Student: The target is a DapH/DapD/GlmU-related protein from Tetragenococcus halophilus: MELTELLSRFAEDQVIYPNTEVHHAMTKVSNEARRLSMKLNTGVYTDEQIKEQVSQITGQNLDDGFSLFLPFTSDFGKNTKIGKNVFINSGCRFQDQGGITIGNQCLLGHNVVLATINHDYHPEKRGIMHLRPIVLKEKTWIGSNSTILPGVTVGENSVVAAGSVVTKDVPANTIVGGNPAKFLSNLADKIEE

The starting design is a 63-residue minibinder: MMTMPEDFLDYYKDYPKEEIIEITLRQIKLYEELAKMDGLLKKSYLRAAEKFKEVLEIVKAMN

Folding the sequences together gives this model.
């Protein structure tokens, strides 16, 4: 199965059943992403070499303003899109089968988890995967040790405080925090002087 | 084995109707935005948005 067809099925069907052609095709891409991530995380590289390897993992040419500190993992690689001038701090983990889009000038703190898969709640159906994409709009700041759950959009300029679990969309120009994350303030209230 | 819309409705079957509507509306907006960002998957994202519009109509008709 070609990658474009696989990605189309992820977007349109939004569910993966065990022991299917789609599941096997996903697993092949995921195995390659894990192998590349292991190579990345066990070597010593220049910033340009890190960017080249992340470009290989994601299948895109990352811009000169991209910066990432290791370690980094992607569970699929080929369904992540990263905008210009993005910074990703060490320890970030992308479960990106469901799709991750990171807008320009986003800043991700240490140990940020972006999760795009929920397993079925029924114990006998736990092998079924439900895919929902994540979008980080431009100029968002995701605080260290935060988890963004499947299907969440973080609106532009917004801040997710450190240690948060974001279960619902975050409006633009807001600050949220906690587990589950709640509104803390409008961004304007913090930047007025 | 189910696909959209059936899979979505089954997954959320125990949620309050109002929450299902809210989640569905957010998905429509999300996929329409993704279609504007990605030319390669634009058609797939628009088809996903249409499936969620079908879900919305089904949920609105529920008691």
């Amino acid at each position: 199965m070609e990658l474009t067809e696989l990605l189309s099925r992820f977007a349109e069907d939004q569910v993966i059943y065990p022991n299917t052609e789609v599941h096997h095709a996903m697993t092949k891409v995921s195995n390659e992403a894990r192998r590349l991530s292991m190579k990345l995380n066990t070597g010593v590289y220049t910033d340009e070499q890190i960017k080249e390897q992340v470009s290989q993992i994601t299948g895109q040419n990352l811009d000169d303003g991209f910066s990432l500190f290791l370690p980094f993992t992607s569970d699929f690689g080929k369904n992540t899109k990263i905008g210009k001038n993005v910074f990703i701090n060490s320890g970030c983990r992308f479960q990106d089968q469901g799709g991750i889009t990171i807008g320009n000038q986003c800043l991700l703190g240490h140990n940020v988890v972006l999760a795009t898969i929920n397993h079925d709640y029924h114990p006998e159906k736990r092998g079924i995967m439900h895919l929902r994409p994540i979008v980080l709009k431009e100029k968002t700041w995701i605080g260290s040790n935060s988890t963004i759950l499947p299907g969440v959009t973080v609106g532009e300029n917004s801040v997710v405080a450190a240690g948060s679990v974001v279960t619902k969309d975050v409006p633009a120009n807001t600050i949220v925090g906690g587990n589950p994350a709640k509104f803390l303030s409008n961004l304007a209230d913090k930047i007025e002087e | 084995m189910m696909t959209m819309p059936e899979d979505f409705l089954d997954y959320y079957k125990d949620y309050p109707k109002e929450e299902i509507i809210e989640i569905t509306l957010r998905q429509i907006k999300l996929y329409e935005e993704l279609a504007k960002m990605d030319g390669l998957l634009k058609k797939s994202y628009l088809r996903a948005a249409e499936k969620f519009k079908e879900v919305l109509e089904i949920v609105k008709a529920m008691n």

Where do they meet?

Tutor: The site includes the target's helical stretch from Thr4 to Asp13, the adjoining Gln14 and Tyr17, and a strand-and-loop surface bearing Lys81, His130, Arg132, Pro133, Val135 and Lys137. The structures and binding outcomes here are all computed from models, not measured.

Student: The first step replaces the binder's Glu33, which forms a salt bridge with target Lys137. Where does Glu33Arg stand against the start?

Tutor: Far behind, by prediction, with no reliable pose. Arginine probably turns an attraction into repulsion.

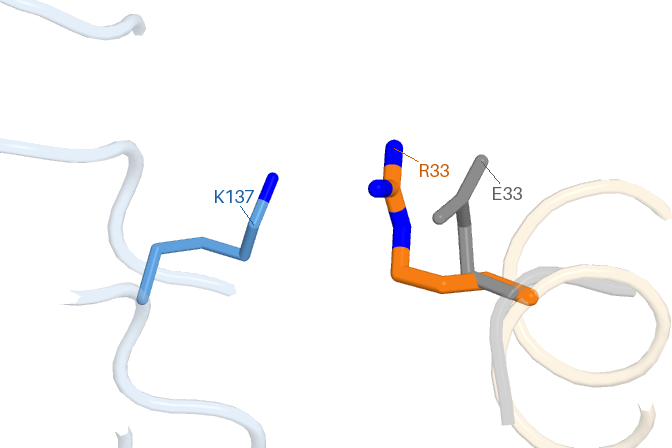
Glu33Arg beside Lys137, with the old side chain gray, the new one orange and the target blue. These views use one predicted model apiece and draw its polar contacts as dashes; some don't hold up in repeat predictions, and the text doesn't count them.

Student: Arg26 rests against target Asp169, and Phe52 against target Gln14. Claim: Arg26Tyr/Phe52Lys binds better. Agree?

Tutor: Disagree; predicted binding is worse and its placement uncertain. Losing either a positive charge near aspartate or the ring's packing could be responsible.

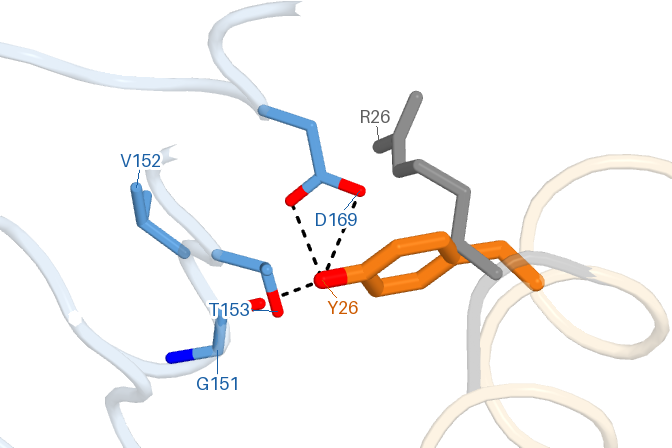
Arg26Tyr with target Gly151, Val152, Thr153 and Asp169.

Student: Leu41, in a binder loop, touches target Leu7, while Arg47 pairs with target Glu12. Does Leu41His/Arg47Ser help?

Tutor: It appears not; predicted binding falls sharply, and no convincing arrangement emerges. Sacrificing a hydrophobic contact and a salt bridge together may explain it.

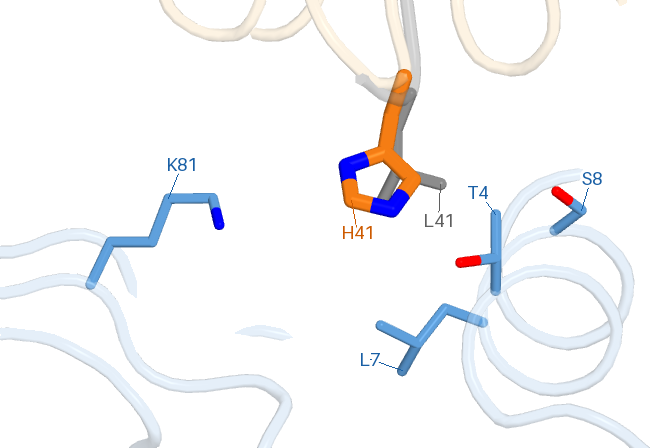
Leu41His, overlaid on the earlier pose, with target Thr4, Leu7, Ser8 and Lys81.

Student: Met1 lies against target Tyr17. Where does Met1Ser/Leu41Tyr stand, changing that contact and the one with target Leu7?

Tutor: Far behind in the predictions, again without a dependable pose. Serine offers little packing and tyrosine may be too bulky, but their effects are inseparable.

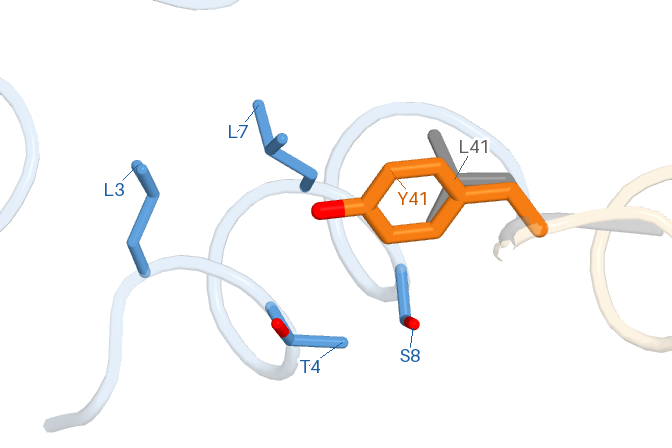
Leu41Tyr, overlaid on the earlier pose, with target Leu3, Thr4, Leu7 and Ser8.

Student: The binder's loop residue Asp38 makes a salt bridge with target Lys81. Claim: Asp38Asn binds better.

Tutor: Agree, as predicted, so it becomes the working design. Neutral Asn38 holds no persistent target contact in this model, which leaves the gain unexplained. Evidently that salt bridge is dispensable.

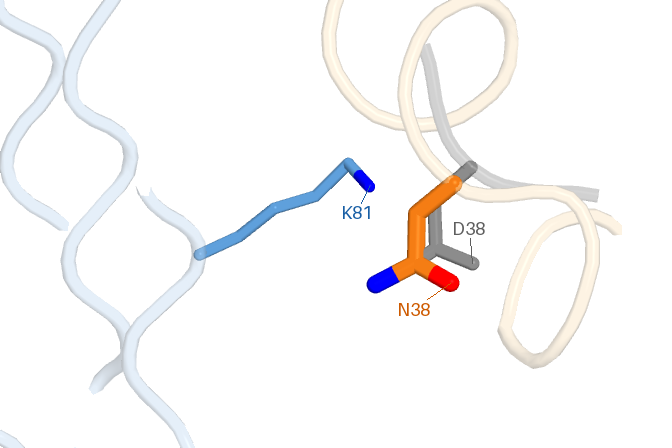
Asp38Asn near target Lys81.

Student: Lys51 bonds to target Glu12's backbone and pairs with Asp13. Is the design improved by Leu41Phe/Lys51Tyr, which also alters the leucine on target Leu7?

Tutor: Apparently not; expected binding is much worse, with the pose unresolved. A ring may crowd position 41, and tyrosine cannot supply lysine's charge.

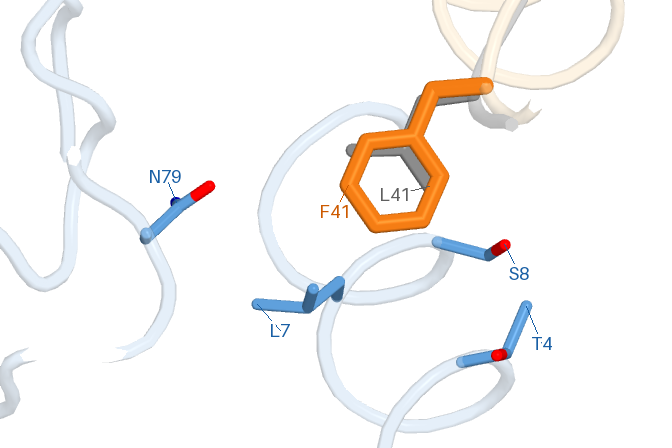
Leu41Phe, overlaid on the earlier pose, with target Thr4, Leu7, Ser8 and Asn79.

Student: Asp7, in the first helix, touches target Val15 and hydrogen-bonds to His130; Phe52 meets target Gln14. Where does Asp7Ala/Phe52Tyr stand?

Tutor: Ahead, by prediction, and both replacements are kept. Ala7 only grazes target Val15, while Tyr52 retains the packing on Gln14 and adds a hydrogen bond. That bond may help, though neither replacement is isolated.

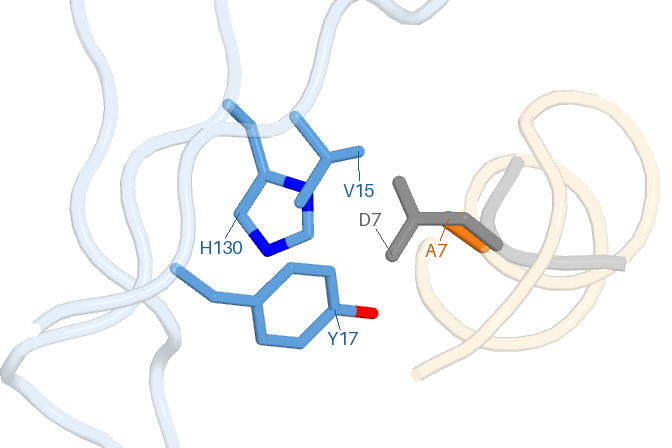
Asp7Ala with target Val15, Tyr17 and His130.

Student: Glu50, in the third helix, has no lasting target contact. Claim: Glu50Lys binds better.

Tutor: Disagree; the prediction is about equal, so Glu50 stays. Lysine finds no partner either, presumably making the charge reversal unimportant.

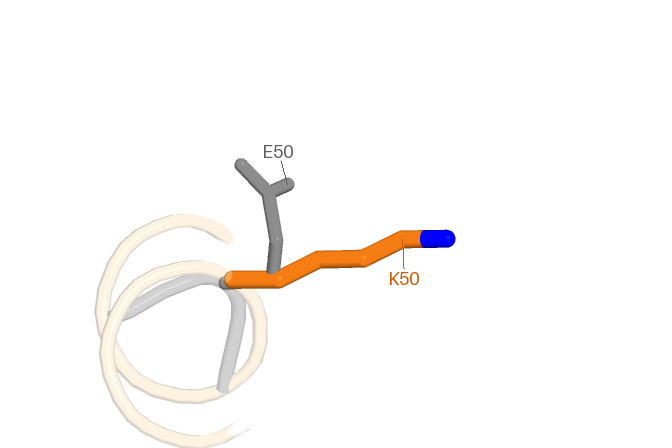
Glu50Lys, with no target residue close enough to draw.

Student: Met62, near the binder's end, is also out of contact. Does Met62Arg help?

Tutor: It appears not; predicted binding hardly changes, and Met62 remains. Arginine likewise seems too distant to matter.

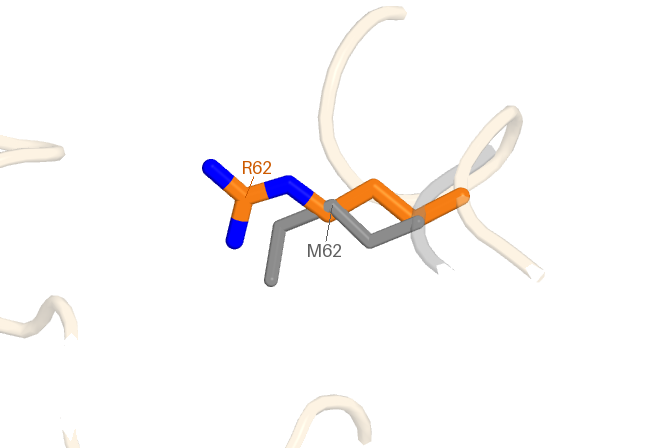
Met62Arg, with no target residue nearby.

Student: In the working design, Tyr12 hydrogen-bonds to target Arg132, and Lys51 now only brushes target Glu12 and Asp13. Where does Tyr12Trp/Lys51His stand?

Tutor: Far behind, as modelled. Trp12 loses touch with the target, His51 scarcely reaches Glu12, and the binder's Tyr11 leaves target His130. Losing the hydroxyl, the positive charge or both may be costly.

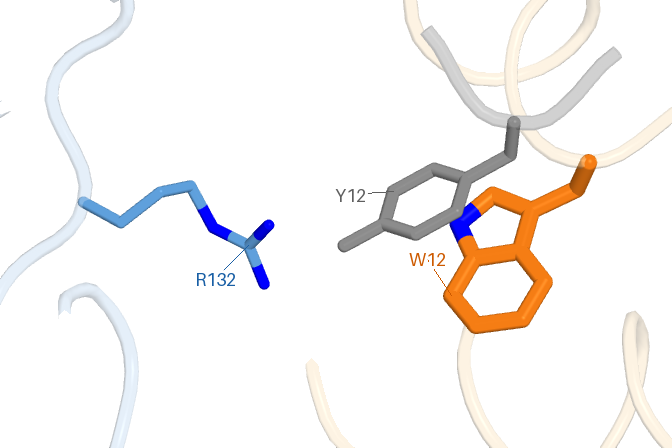
Tyr12Trp near target Arg132.

Student: Asp10 sits near target Asp120, another negative charge. Claim: Asp10Glu binds better.

Tutor: Disagree; predicted binding is about the same, so Asp10 stays. Glu10 avoids that close approach, but the binder's Tyr11 loses its packing on target His130. Perhaps these effects cancel.

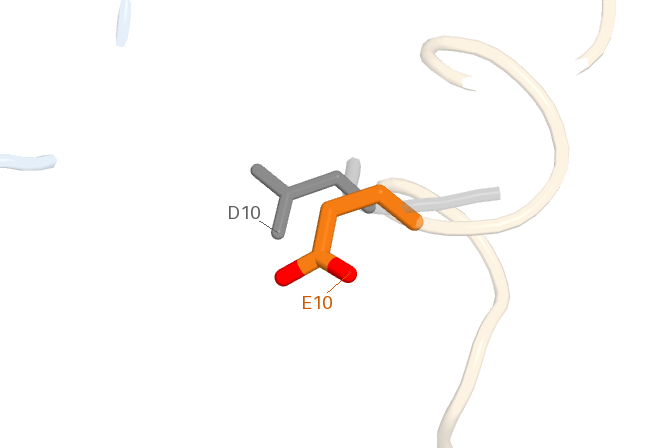
Asp10Glu, with no target residue within drawing range.

Student: Arg26 currently forms a salt bridge with target Asp169, and Tyr12 bonds to target Arg132. Is Tyr12Arg/Arg26Leu an improvement?

Tutor: It appears not; predicted binding worsens. Arg12 puts a positive charge beside target Arg132, and Leu26 has no partner. The binder's Leu30 and Tyr31 also lose packing on target Pro133 and Gln14, respectively. Poorer charge matching is a plausible cause.

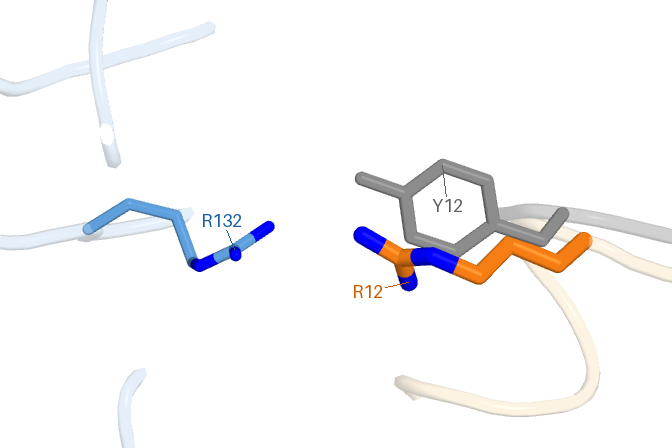
Tyr12Arg beside target Arg132.

Student: Met2's backbone bonds to target Tyr17, while Tyr52 packs against and bonds to target Gln14. Where does Met2Glu/Tyr52Trp stand?

Tutor: Behind, according to the prediction. Yet both hydrogen bonds survive, Trp52 also reaches target Arg132, and packing grows elsewhere. The contacts do not explain this decline.

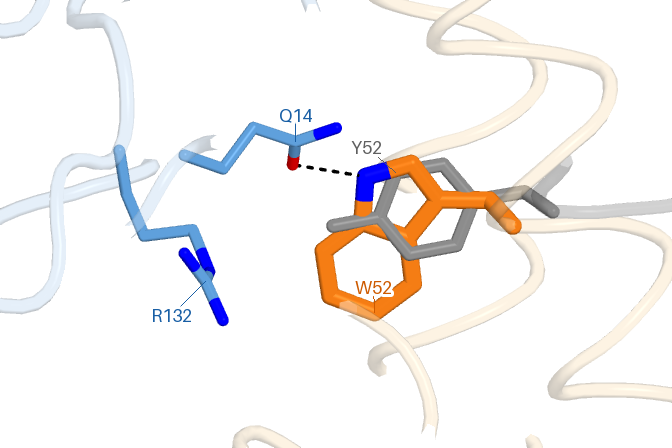
Tyr52Trp with target Gln14 and Arg132.

Student: Tyr31, in the second helix, packs against target Gln14 and Pro133. Like Tyr52, it hydrogen-bonds to Gln14. Claim: Tyr31Leu/Tyr52Met binds better.

Tutor: Agree; predicted binding improves, making this the working design. Leu31 just skims target Gln14, Met52 makes no stable contact, and Arg26 loses its salt bridge, although Leu30 gains target Gly151. The contacts give no clear reason; possibly two tyrosines crowd this spot.

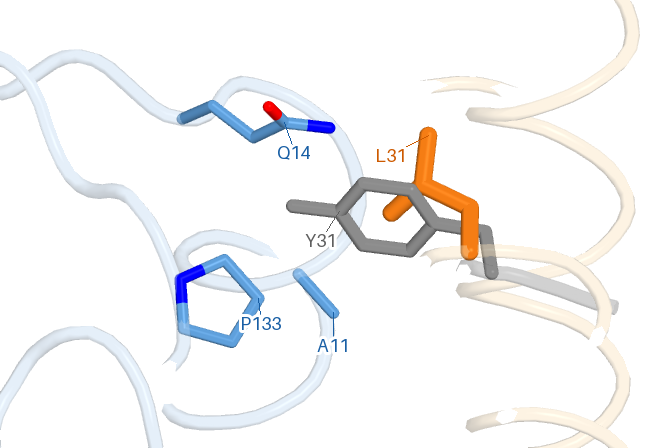
Tyr31Leu with target Ala11, Gln14 and Pro133.

Student: With Leu31 hardly touching target Gln14 and Met52 unengaged, does Leu31Ser/Met52Tyr help?

Tutor: It appears so in the predictions, and both are carried forward. Ser31 remains marginal, while Tyr52 recovers its packing and hydrogen bond with target Gln14. Lys51 engages target Glu12 and Asp13, and Tyr11 gains target Asp120. Tyrosine at 52 may fit best with a small neighbor at 31.

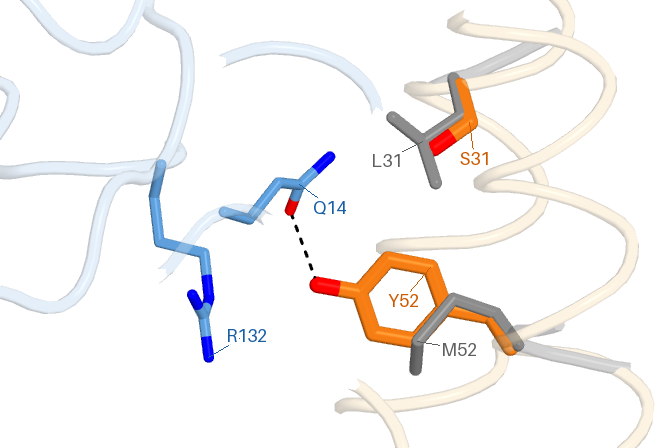
Leu31Ser/Met52Tyr with target Gln14 and Arg132.

Student: Tyr45 covers target Ala11, and Glu33 still pairs with target Lys137. Where does Glu33Trp/Tyr45Met stand?

Tutor: Far behind, by prediction, with no trustworthy pose. Tryptophan, like arginine earlier, cannot make that salt bridge, though losing Tyr45's ring may contribute too.

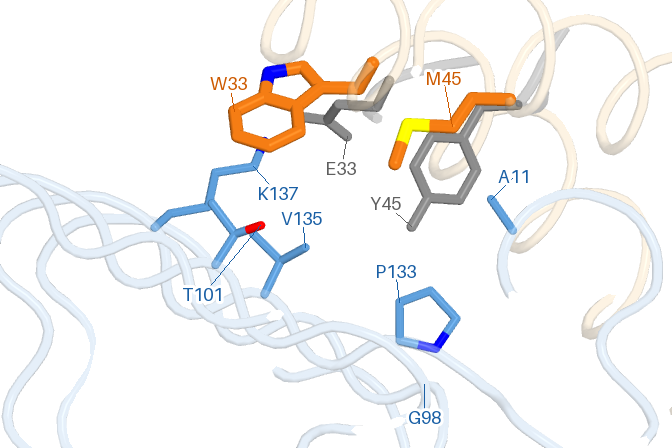
Glu33Trp/Tyr45Met with target Ala11, Gly98, Thr101, Pro133, Val135 and Lys137.

Student: Leu41 now nestles against target Leu7 and Ser8. Claim: Leu41Asp binds better.

Tutor: Disagree; it is predicted to bind far worse. Asp41 gains a salt bridge with target Lys81 but gives up leucine's packing. The binder's Tyr15 and Met37 also lose target Tyr121 and Thr101, respectively. Together with the ring replacements, this suggests the spot suits a nonpolar side chain of leucine's size and shape.

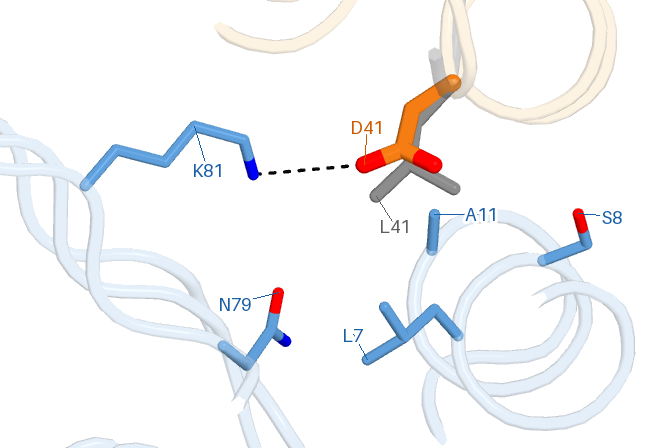
Leu41Asp with target Leu7, Ser8, Ala11, Asn79 and Lys81.

Student: Which design is best overall?

Tutor: The one carrying Asp7Ala/Tyr31Ser/Asp38Asn/Phe52Tyr, with a confidently modelled interface and far better predicted binding than the start: MMTMPEAFLDYYKDYPKEEIIEITLRQIKLSEELAKMNGLLKKSYLRAAEKYKEVLEIVKAMN

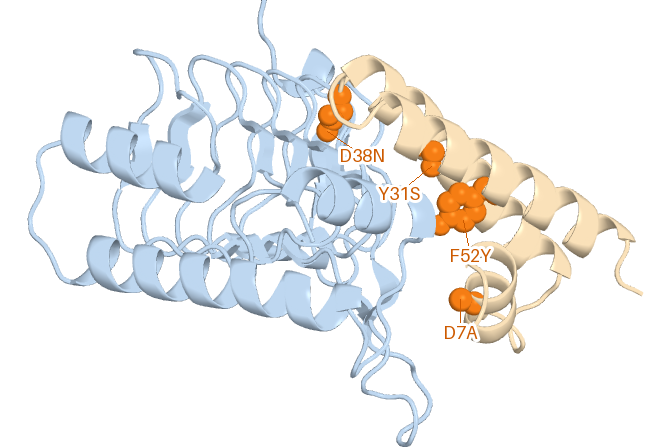
The final complex, with the target pale blue, the binder pale orange and side chains that differ from the start as orange spheres.

Student: So what does this target want from a binder?

Tutor: The predictions most clearly favor glutamate at 33 opposite target Lys137 and leucine at 41 against target Leu7 and Ser8, both supported by single replacements. Neutral asparagine is preferred to aspartate at 38.

Paired replacements suggest keeping positive Arg47 and Lys51 by target Glu12 and Asp13, along with Tyr12 and Tyr45, and combining Tyr52 at target Gln14 with a small residue at 31. The modelled interface also uses the binder's Leu30 and Leu34 on target Pro133, Phe8 on target Arg132, and Tyr11 on target Tyr121 and His130, though none of those four is varied.

The predictions argue against rings or a negative charge at 41, and against positive charges facing target Lys137 or Arg132. The replacements at 10, 50 and 62 make little difference, and an extra contact or salt bridge does not by itself improve predicted binding.